Mutational analysis of a minibinder against 1-acyl-sn-glycerol-3-phosphate acyltransferase

The target, 1-acyl-sn-glycerol-3-phosphate acyltransferase, is an enzyme of phospholipid synthesis.

Target sequence: MANFISTQYRRARSVAGMSSTLVGGFKKAYQVGAFRGDLPREALPKYIQVFCRKMANSFGVRVVQVEPVPQRHGLWASNHVSWLDIPVVGSVAPVFFLSKAEISKWPIFGRLATAAGTLFIQRGSGDAGSVSDQIAKFLQDGSSVVFFPEATTTDGKAIKKVHGKLLQASMDTGLPICPMVVAYVDKDGRLSDDAAYYGERTMAESLKRVMDNGGITAYVLALEPIEPADKTRSELTQILQERMEQGLAKLHSQVVKA

The starting design was a helical minibinder of 79 residues: MSKAMKKRKKDLKLTKKQRKQAFKDVKKAYKKFKKNGGTDEDDLLELLASITDSGIYILALMFLLAIMAQEEIVEKAEE

A model of the two together, with the target as the first chain:
Amino acid sequence: MANFISTQYRRARSVAGMSSTLVGGFKKAYQVGAFRGDLPREALPKYIQVFCRKMANSFGVRVVQVEPVPQRHGLWASNHVSWLDIPVVGSVAPVFFLSKAEISKWPIFGRLATAAGTLFIQRGSGDAGSVSDQIAKFLQDGSSVVFFPEATTTDGKAIKKVHGKLLQASMDTGLPICPMVVAYVDKDGRLSDDAAYYGERTMAESLKRVMDNGGITAYVLALEPIEPADKTRSELTQILQERMEQGLAKLHSQVVKA
Amino acid sequence: MSKAMKKRKKDLKLTKKQRKQAFKDVKKAYKKFKKNGGTDEDDLLELLASITDSGIYILALMFLLAIMAQEEIVEKAEE
């Protein structure tokens, strides 16, 4: 009885928080003309960061910057643990997300993604160019982008193989690669099994674990940027791999109990 | 297609009933809100406020779809 009542209270509070966040986010976007494209792009990152932090809070996830995250212009790269990575990374870094062009036309999700300044990647030929060309143009226009070089989620304990093809956008623009790492930690100071979305876990199971147990802290750490000058893509990929491995180990030593 | 992406698509298929129910609940709540005199500007805001479990599920589904898009873009660039 007590555990059931306590769980229902936490769920109700989280749902109320999410409802308030969504209402506030849509109202704010409407007021500043984001749905009509009136909001200047340089103003978007601050708004997106506030919105993403509220969204993470609605799932019972508190975001903590181990050190202040520099608001640096560049190609951001994060390790990948969960669907929660989107609101967690978006809450701290000055970034826009990648999506597929066809998603821009979806009724609810397309409008939100468009209002958030999402880079919609065109597939195939035409004037748009390769994926890295499209990212490079976005970067040259002054907007930072984040991607997940591991290409899939992990259990968050180590860095999987880093894929470097998109680092070409950093090379082509001269803008730095900005690595970061995230770690989800439970109330007991251990890496959260509930936050990680990997292996055989379904979305429904993942969501239920996050909502029912609560007390998850997402720690984020921005790492030393990597300058692309005078380096091959293979060299940049190796540097990124090593930087993220060392960065994740450093983060774990600071925030995860032994 | 990667093993992880295949699994995510299988997960979406297995949760199809839950997904359809969540959108049905949202649609029903929206229809009720409009019938009670809700306006278009108020409708989305009040609808989301009134749909507790289904709203959370839809939000999480949004983030799942977002990571699937991100992952697909990286995978295809490597092909």

The site on the target combined a hydrophobic, largely helical surface (Met18, Met55, Phe59, Trp83, Leu207), strands carrying Leu98 and Val146, and loops bearing His80, Thr152 and Tyr197. The binder's second helix ran along it, while its first helix met the loops near target Thr153 and Glu200.

All structures were modelled, and every verdict on binding was a prediction from the computed interface, not a measurement. In each round a script mutated the binder, and the variant was compared with the baseline, the best design up to that point.

Round 1. Val74Ile scored level with the baseline and was not kept. Late in the second helix, valine had touched target Ala151, and the longer isoleucine also reached Phe147 and Phe148. There appeared to be room for more hydrocarbon here, but no net reward for supplying it.

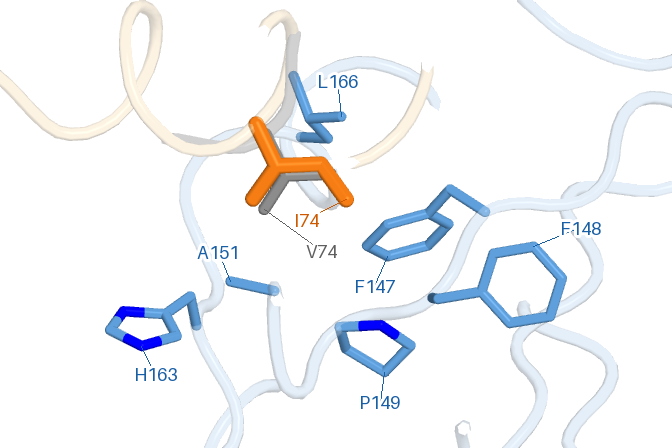
Val74Ile beside target Phe147, Phe148 and Ala151, with the old side chain gray, the new one orange and target residues blue. These views use one predicted model apiece and draw its polar contacts as dashes; the text goes by what most predictions agree on, which may be fewer bonds.

Round 2. Tyr57Phe scored above the baseline and replaced it. The tyrosine, in the second helix, had only grazed target Leu207, whereas phenylalanine settled against it, and neighbouring binder Ile56 gained target Ser58 and Phe59 while losing Val15. In this pose, a ring without its hydroxyl may have better suited the nonpolar leucine.

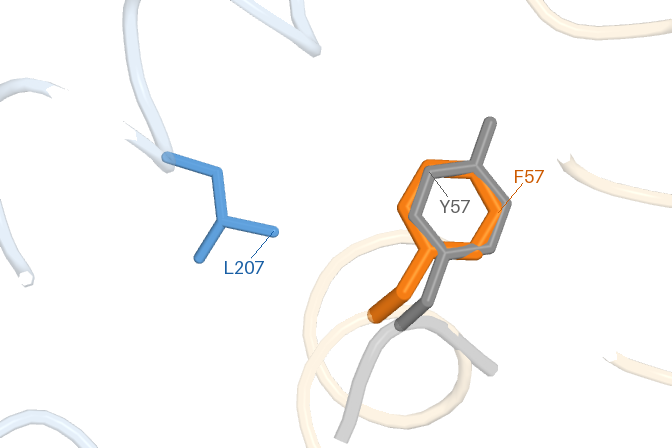
Tyr57Phe beside target Leu207.

Round 3. Glu78Asn made no appreciable difference and was set aside. Near the binder's C-terminus, asparagine preserved the glutamate's contacts with target His163 and Lys165, including the hydrogen bond to the Lys165 backbone. The negative charge therefore seemed dispensable.

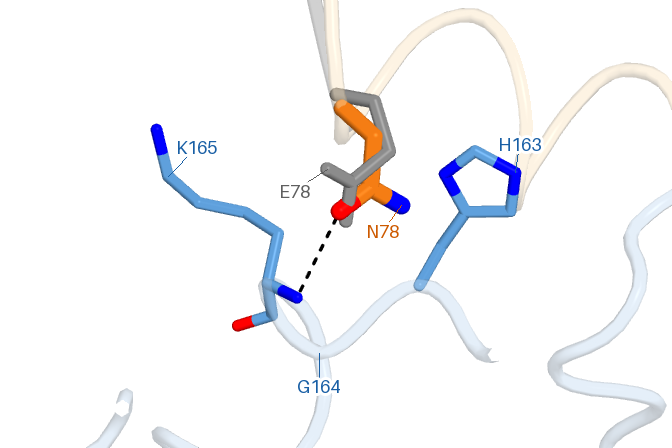
Glu78Asn with target His163, Gly164 and Lys165.

Round 4. Ile67Lys fell far below the baseline, and the binder could no longer be placed reliably. Isoleucine had been enclosed by target His80, Trp83, Ile86 and Tyr197. Lysine would probably have had to bury its charge in this largely aromatic pocket, shedding water without gaining an acidic partner.

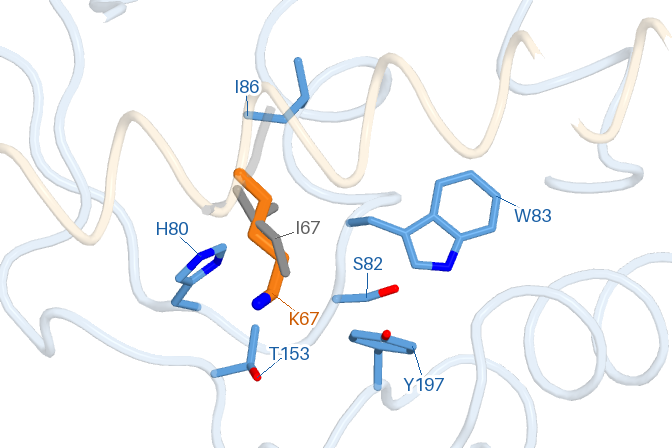
Ile67Lys among target His80, Trp83, Ile86 and Tyr197.

Round 5. Glu78Asp tied with the baseline, which stayed in place. The shorter acid lost the glutamate's hold on target Lys165 but formed a hydrogen bond to His163. One polar interaction apparently substituted for another.

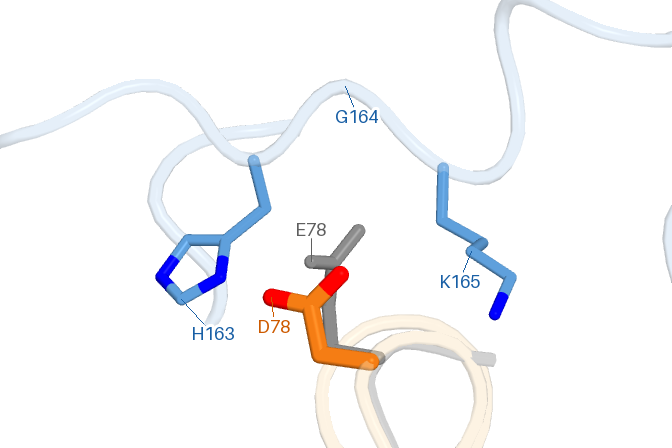
Glu78Asp with target His163, Gly164 and Lys165.

Round 6. Ile67Met/Ala69Ser scored below the baseline. Methionine kept target His80, Trp83 and Tyr197 but lost Ile86. Where alanine had rested against target Ser99 and Lys100, serine formed hydrogen bonds to Ser99 and the Lys100 backbone. Binder Ala66 also left target Ile86, and binder Gln70 lost its bond to the target Val146 backbone. These losses may have outweighed the gains, although neither mutation could be singled out.

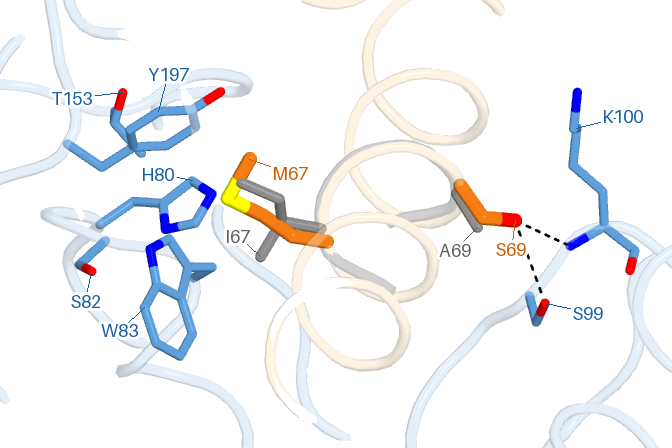
Ile67Met/Ala69Ser with target His80, Trp83, Ser99, Lys100 and Tyr197.

Round 7. Leu59Trp/Gln70Trp scored far below the baseline and yielded no dependable complex. Binder Leu59 had fitted against target Met55 and Phe59, while Gln70 had touched target Phe148 and bonded to the Val146 backbone. Either bulky indole could have crowded the interface.

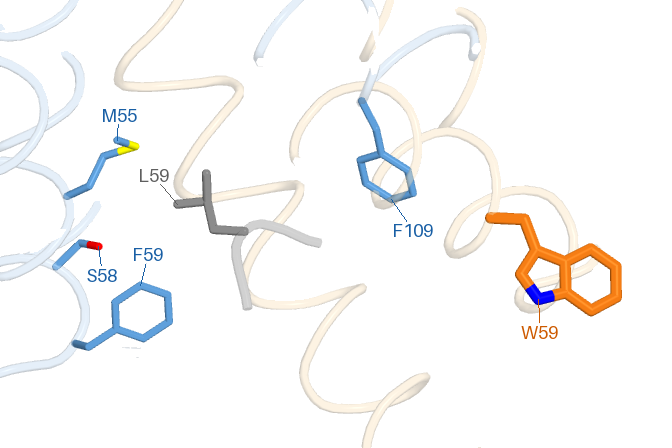
Leu59Trp, laid onto the baseline pose, near target Met55, Ser58, Phe59 and Phe109.

Round 8. Gln70Pro also landed far below the baseline, with its placement unresolved. Proline has no side-chain amide with which to bond to the target Val146 backbone, and it interrupts a helix's own hydrogen bonding. Either defect could have accounted for the result.

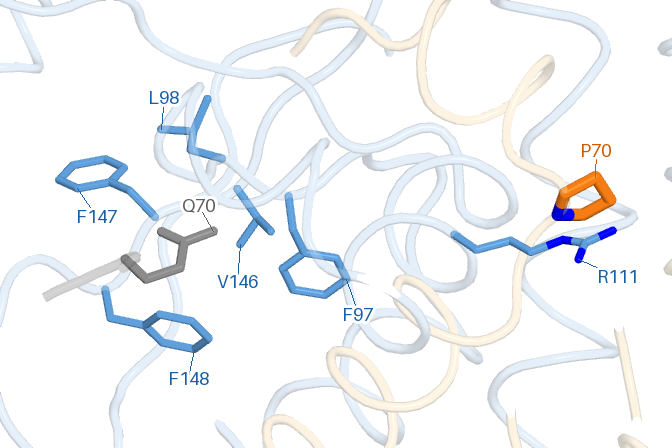
Gln70Pro, laid onto the baseline pose, near target Leu98, Val146 and Phe148.

Round 9. Met62Pro/Ile67Met scored above the baseline, and both mutations were carried forward. Proline retained the methionine's contact with target Phe109, while Met67 lay against Ser82, Trp83 and Tyr197, giving up the isoleucine's His80 and Ile86. The pose shifted: binder Thr52 reached target Ala12, and binder Ile56 exchanged target Ser58 and Phe59 for Arg11 and Lys208. Proline may have bent the helix favorably, but it was never tested alone.

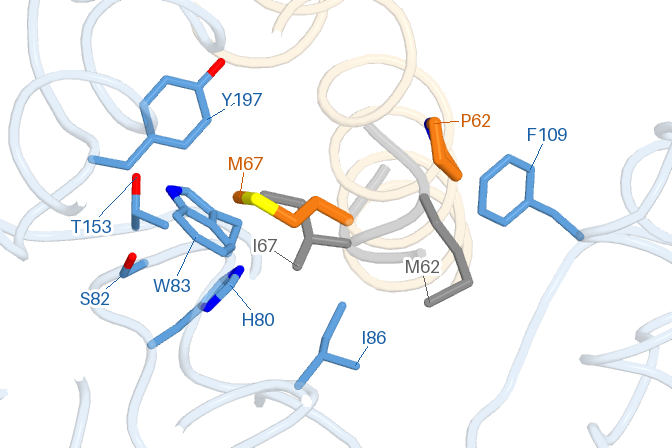
Met62Pro/Ile67Met with target Ser82, Trp83, Phe109 and Tyr197.

Round 10. Leu59Tyr/Phe63Ser dropped far below the baseline. Binder Leu59 now lay against target Val15 and Met18; tyrosine kept Met18 and gained a hydrogen bond to Ser19. Binder Phe63 had spanned target Met55, Phe59, Trp83 and Met203, of which serine retained only Trp83. Emptying this hydrophobic pocket was a plausible cause, though the tyrosine may have contributed.

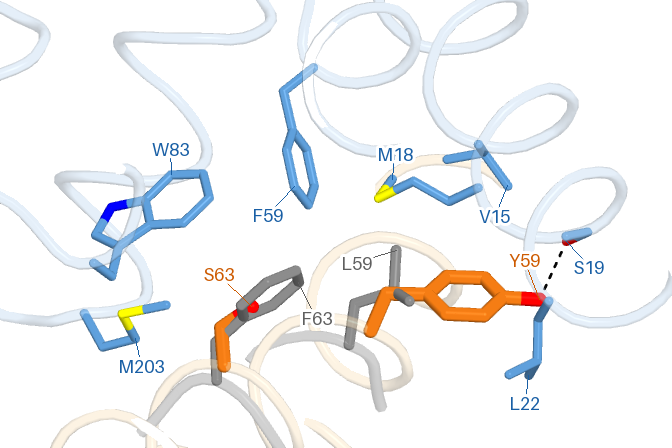
Leu59Tyr/Phe63Ser among target Val15, Met18, Ser19, Phe59, Trp83 and Met203.

Round 11. Ala22Gly/Asp53Gln/Phe57Tyr came out above the baseline and took its place. Position 22, in the first helix, had no persistent target contact before or after. Aspartate had merely brushed target Arg11, whereas Gln53 formed a hydrogen bond to Lys208. The restored Tyr57 touched target Ala204, as phenylalanine had in the shifted pose, so the preference seen in round 2 may have depended on context. The new bond could have helped, but its contribution was not isolated.

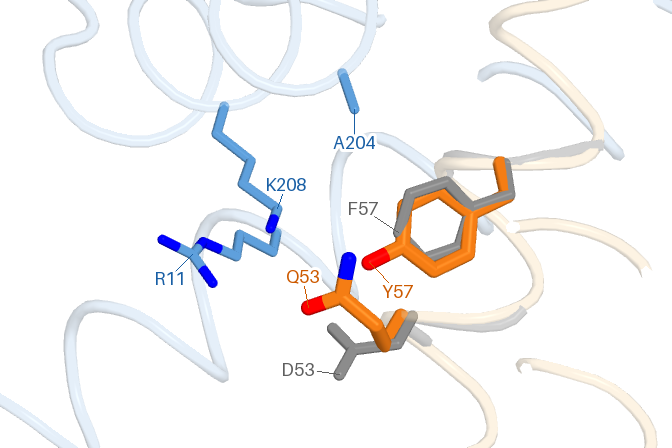
Asp53Gln and Phe57Tyr with target Arg11, Ala204 and Lys208.

Round 12. Pro62Leu/Glu71Trp/Val74Ile scored on a par with the baseline and was not adopted. Leucine kept target Phe109, and isoleucine added Phe147 to the valine's Ala151. Tryptophan preserved the glutamate's hydrogen bond to target His80 and its contacts with Ala151 and Thr152, and extended to Thr153 and Tyr197. Binder Arg8, however, lost its bonds to both threonines, possibly offsetting the added packing.

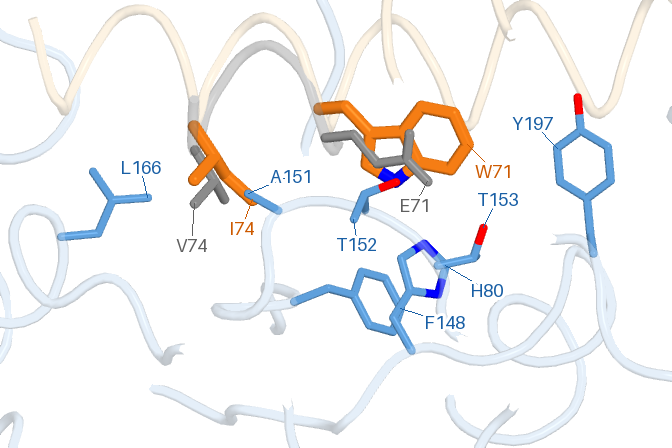
Glu71Trp and Val74Ile with target His80, Ala151, Thr152, Thr153 and Tyr197.

Round 13. Glu71Trp alone scored far below the baseline, leaving no credible binding arrangement. The position beside target His80, Ala151 and Thr152 had accepted this ring in round 12, so its fit apparently depended on Leu62, Ile74 or both. The contacts did not reveal why.

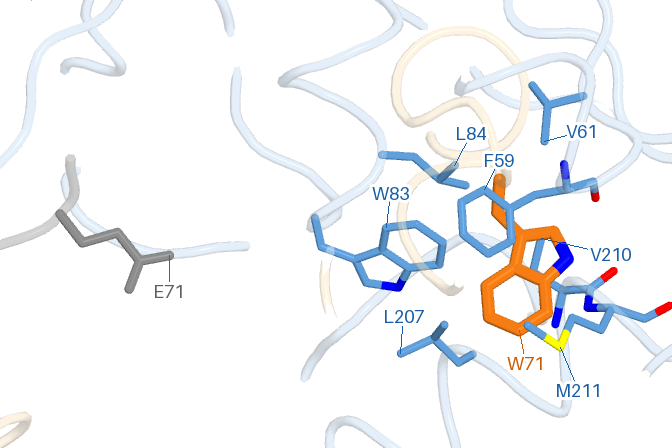
Glu71Trp, laid onto the baseline pose, with target Phe59, Trp83, Leu207 and Met211.

Round 14. Ala60Arg/Val74Ala finished far below the baseline. Binder Ala60 had touched target Met203, and arginine extended to Ala204 and Leu207, while binder Ile56 and Tyr57 lost target Lys208 and Ala204, respectively. Ala74 still touched target Ala151. A large charged residue on a nonpolar surface was the likelier problem, although the smaller side chain at 74 could not be excluded.

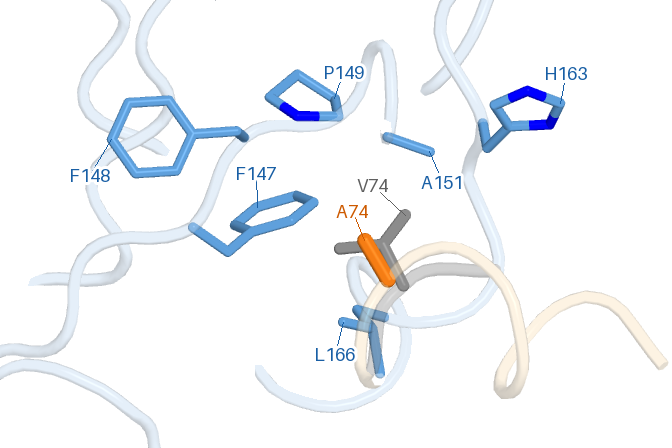
Val74Ala near target Phe147, Phe148 and Ala151.

Round 15. Leu59Gln/Glu78Ser scored below the baseline. Glutamine kept the leucine's partners, target Val15 and Met18, but presented a polar amide to them. Serine retained target His163 and lost Lys165. Since Asp78 had lost Lys165 without penalty, the mismatch at binder position 59 seemed the more probable cause.

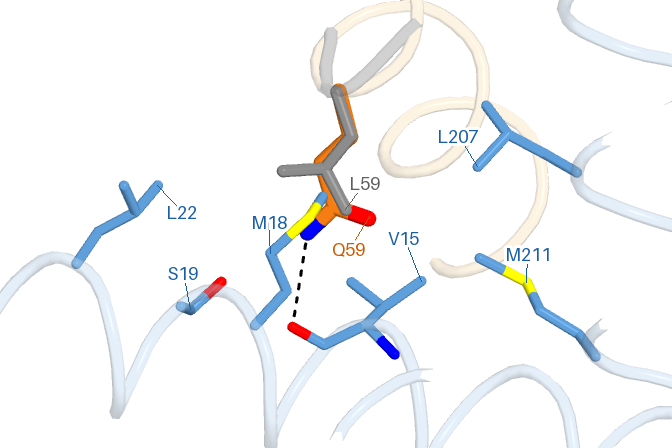
Leu59Gln near target Val15, Met18 and Leu22.

Round 16. With Leu59Tyr/Glu71Pro the design scored far below the baseline and had no trustworthy position on the target. Tyrosine put a larger ring where leucine had met target Val15 and Met18. Proline removed the carboxylate bonded to target His80 and may have distorted the helix. Their effects could not be separated.

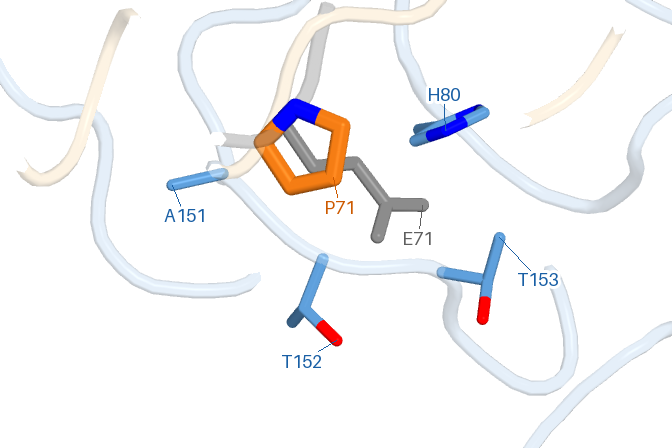
Glu71Pro beside target His80, Ala151 and Thr152.

Round 17. Leu64Phe/Met67Leu scored far below the baseline. Phenylalanine added target Tyr197 to the leucine's Met203, while Leu67 kept His80, Trp83 and Tyr197 but lost Ser82. Binder Ala60 parted from target Met203, and binder Phe63 from target Trp83. Although both mutations preserved hydrophobicity, their shapes may have disturbed the neighbouring packing.

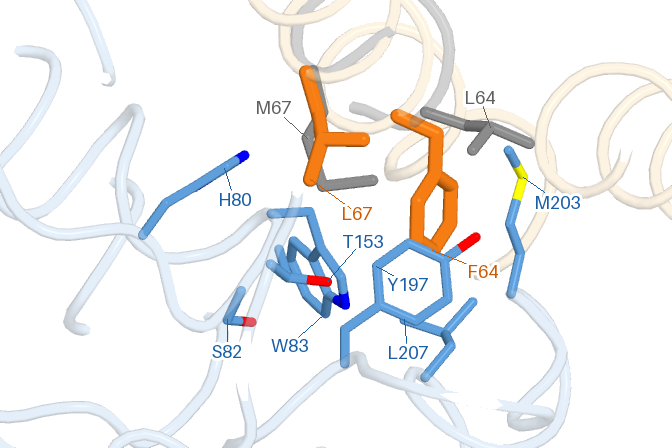
Leu64Phe/Met67Leu with target His80, Ser82, Trp83, Tyr197 and Met203.

The best design was that of round 11, which scored far above the starting design and had a confidently predicted interface. It carried Ala22Gly, Asp53Gln, Met62Pro and Ile67Met, with position 57 returned to tyrosine.

Final sequence: MSKAMKKRKKDLKLTKKQRKQGFKDVKKAYKKFKKNGGTDEDDLLELLASITQSGIYILALPFLLAMMAQEEIVEKAEE

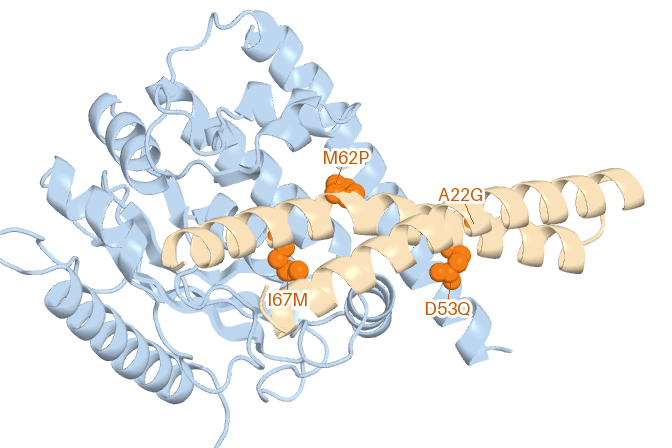
The final complex, with the target pale blue, the binder pale orange and side chains that differ from the start as orange spheres.

The predictions favored a closely fitted hydrophobic face on the binder's second helix: Leu59 against target Val15 and Met18, Phe63 among target Met55, Phe59 and Trp83, Ala60 and Leu64 against target Met203, and Met67 beside target Trp83 and Tyr197. Polar binder residues flanked this core, with Gln53 bonding to target Lys208, Gln70 to the target Leu98 backbone, Glu71 to target His80, and Arg8 to target Thr152 and Thr153. Binder position 74 accepted valine or isoleucine, and position 78 accepted glutamate, aspartate or asparagine. Much of this picture rested on combined mutations or modelled contacts alone.

Proline was favored only at binder position 62, beside target Phe109, and in the company of Met67. The predictions argued most directly against Lys67, Pro70 and an unaccompanied Trp71. More tentatively, they favored keeping the core free of added charge, polarity or bulk, and keeping a large nonpolar side chain at position 63.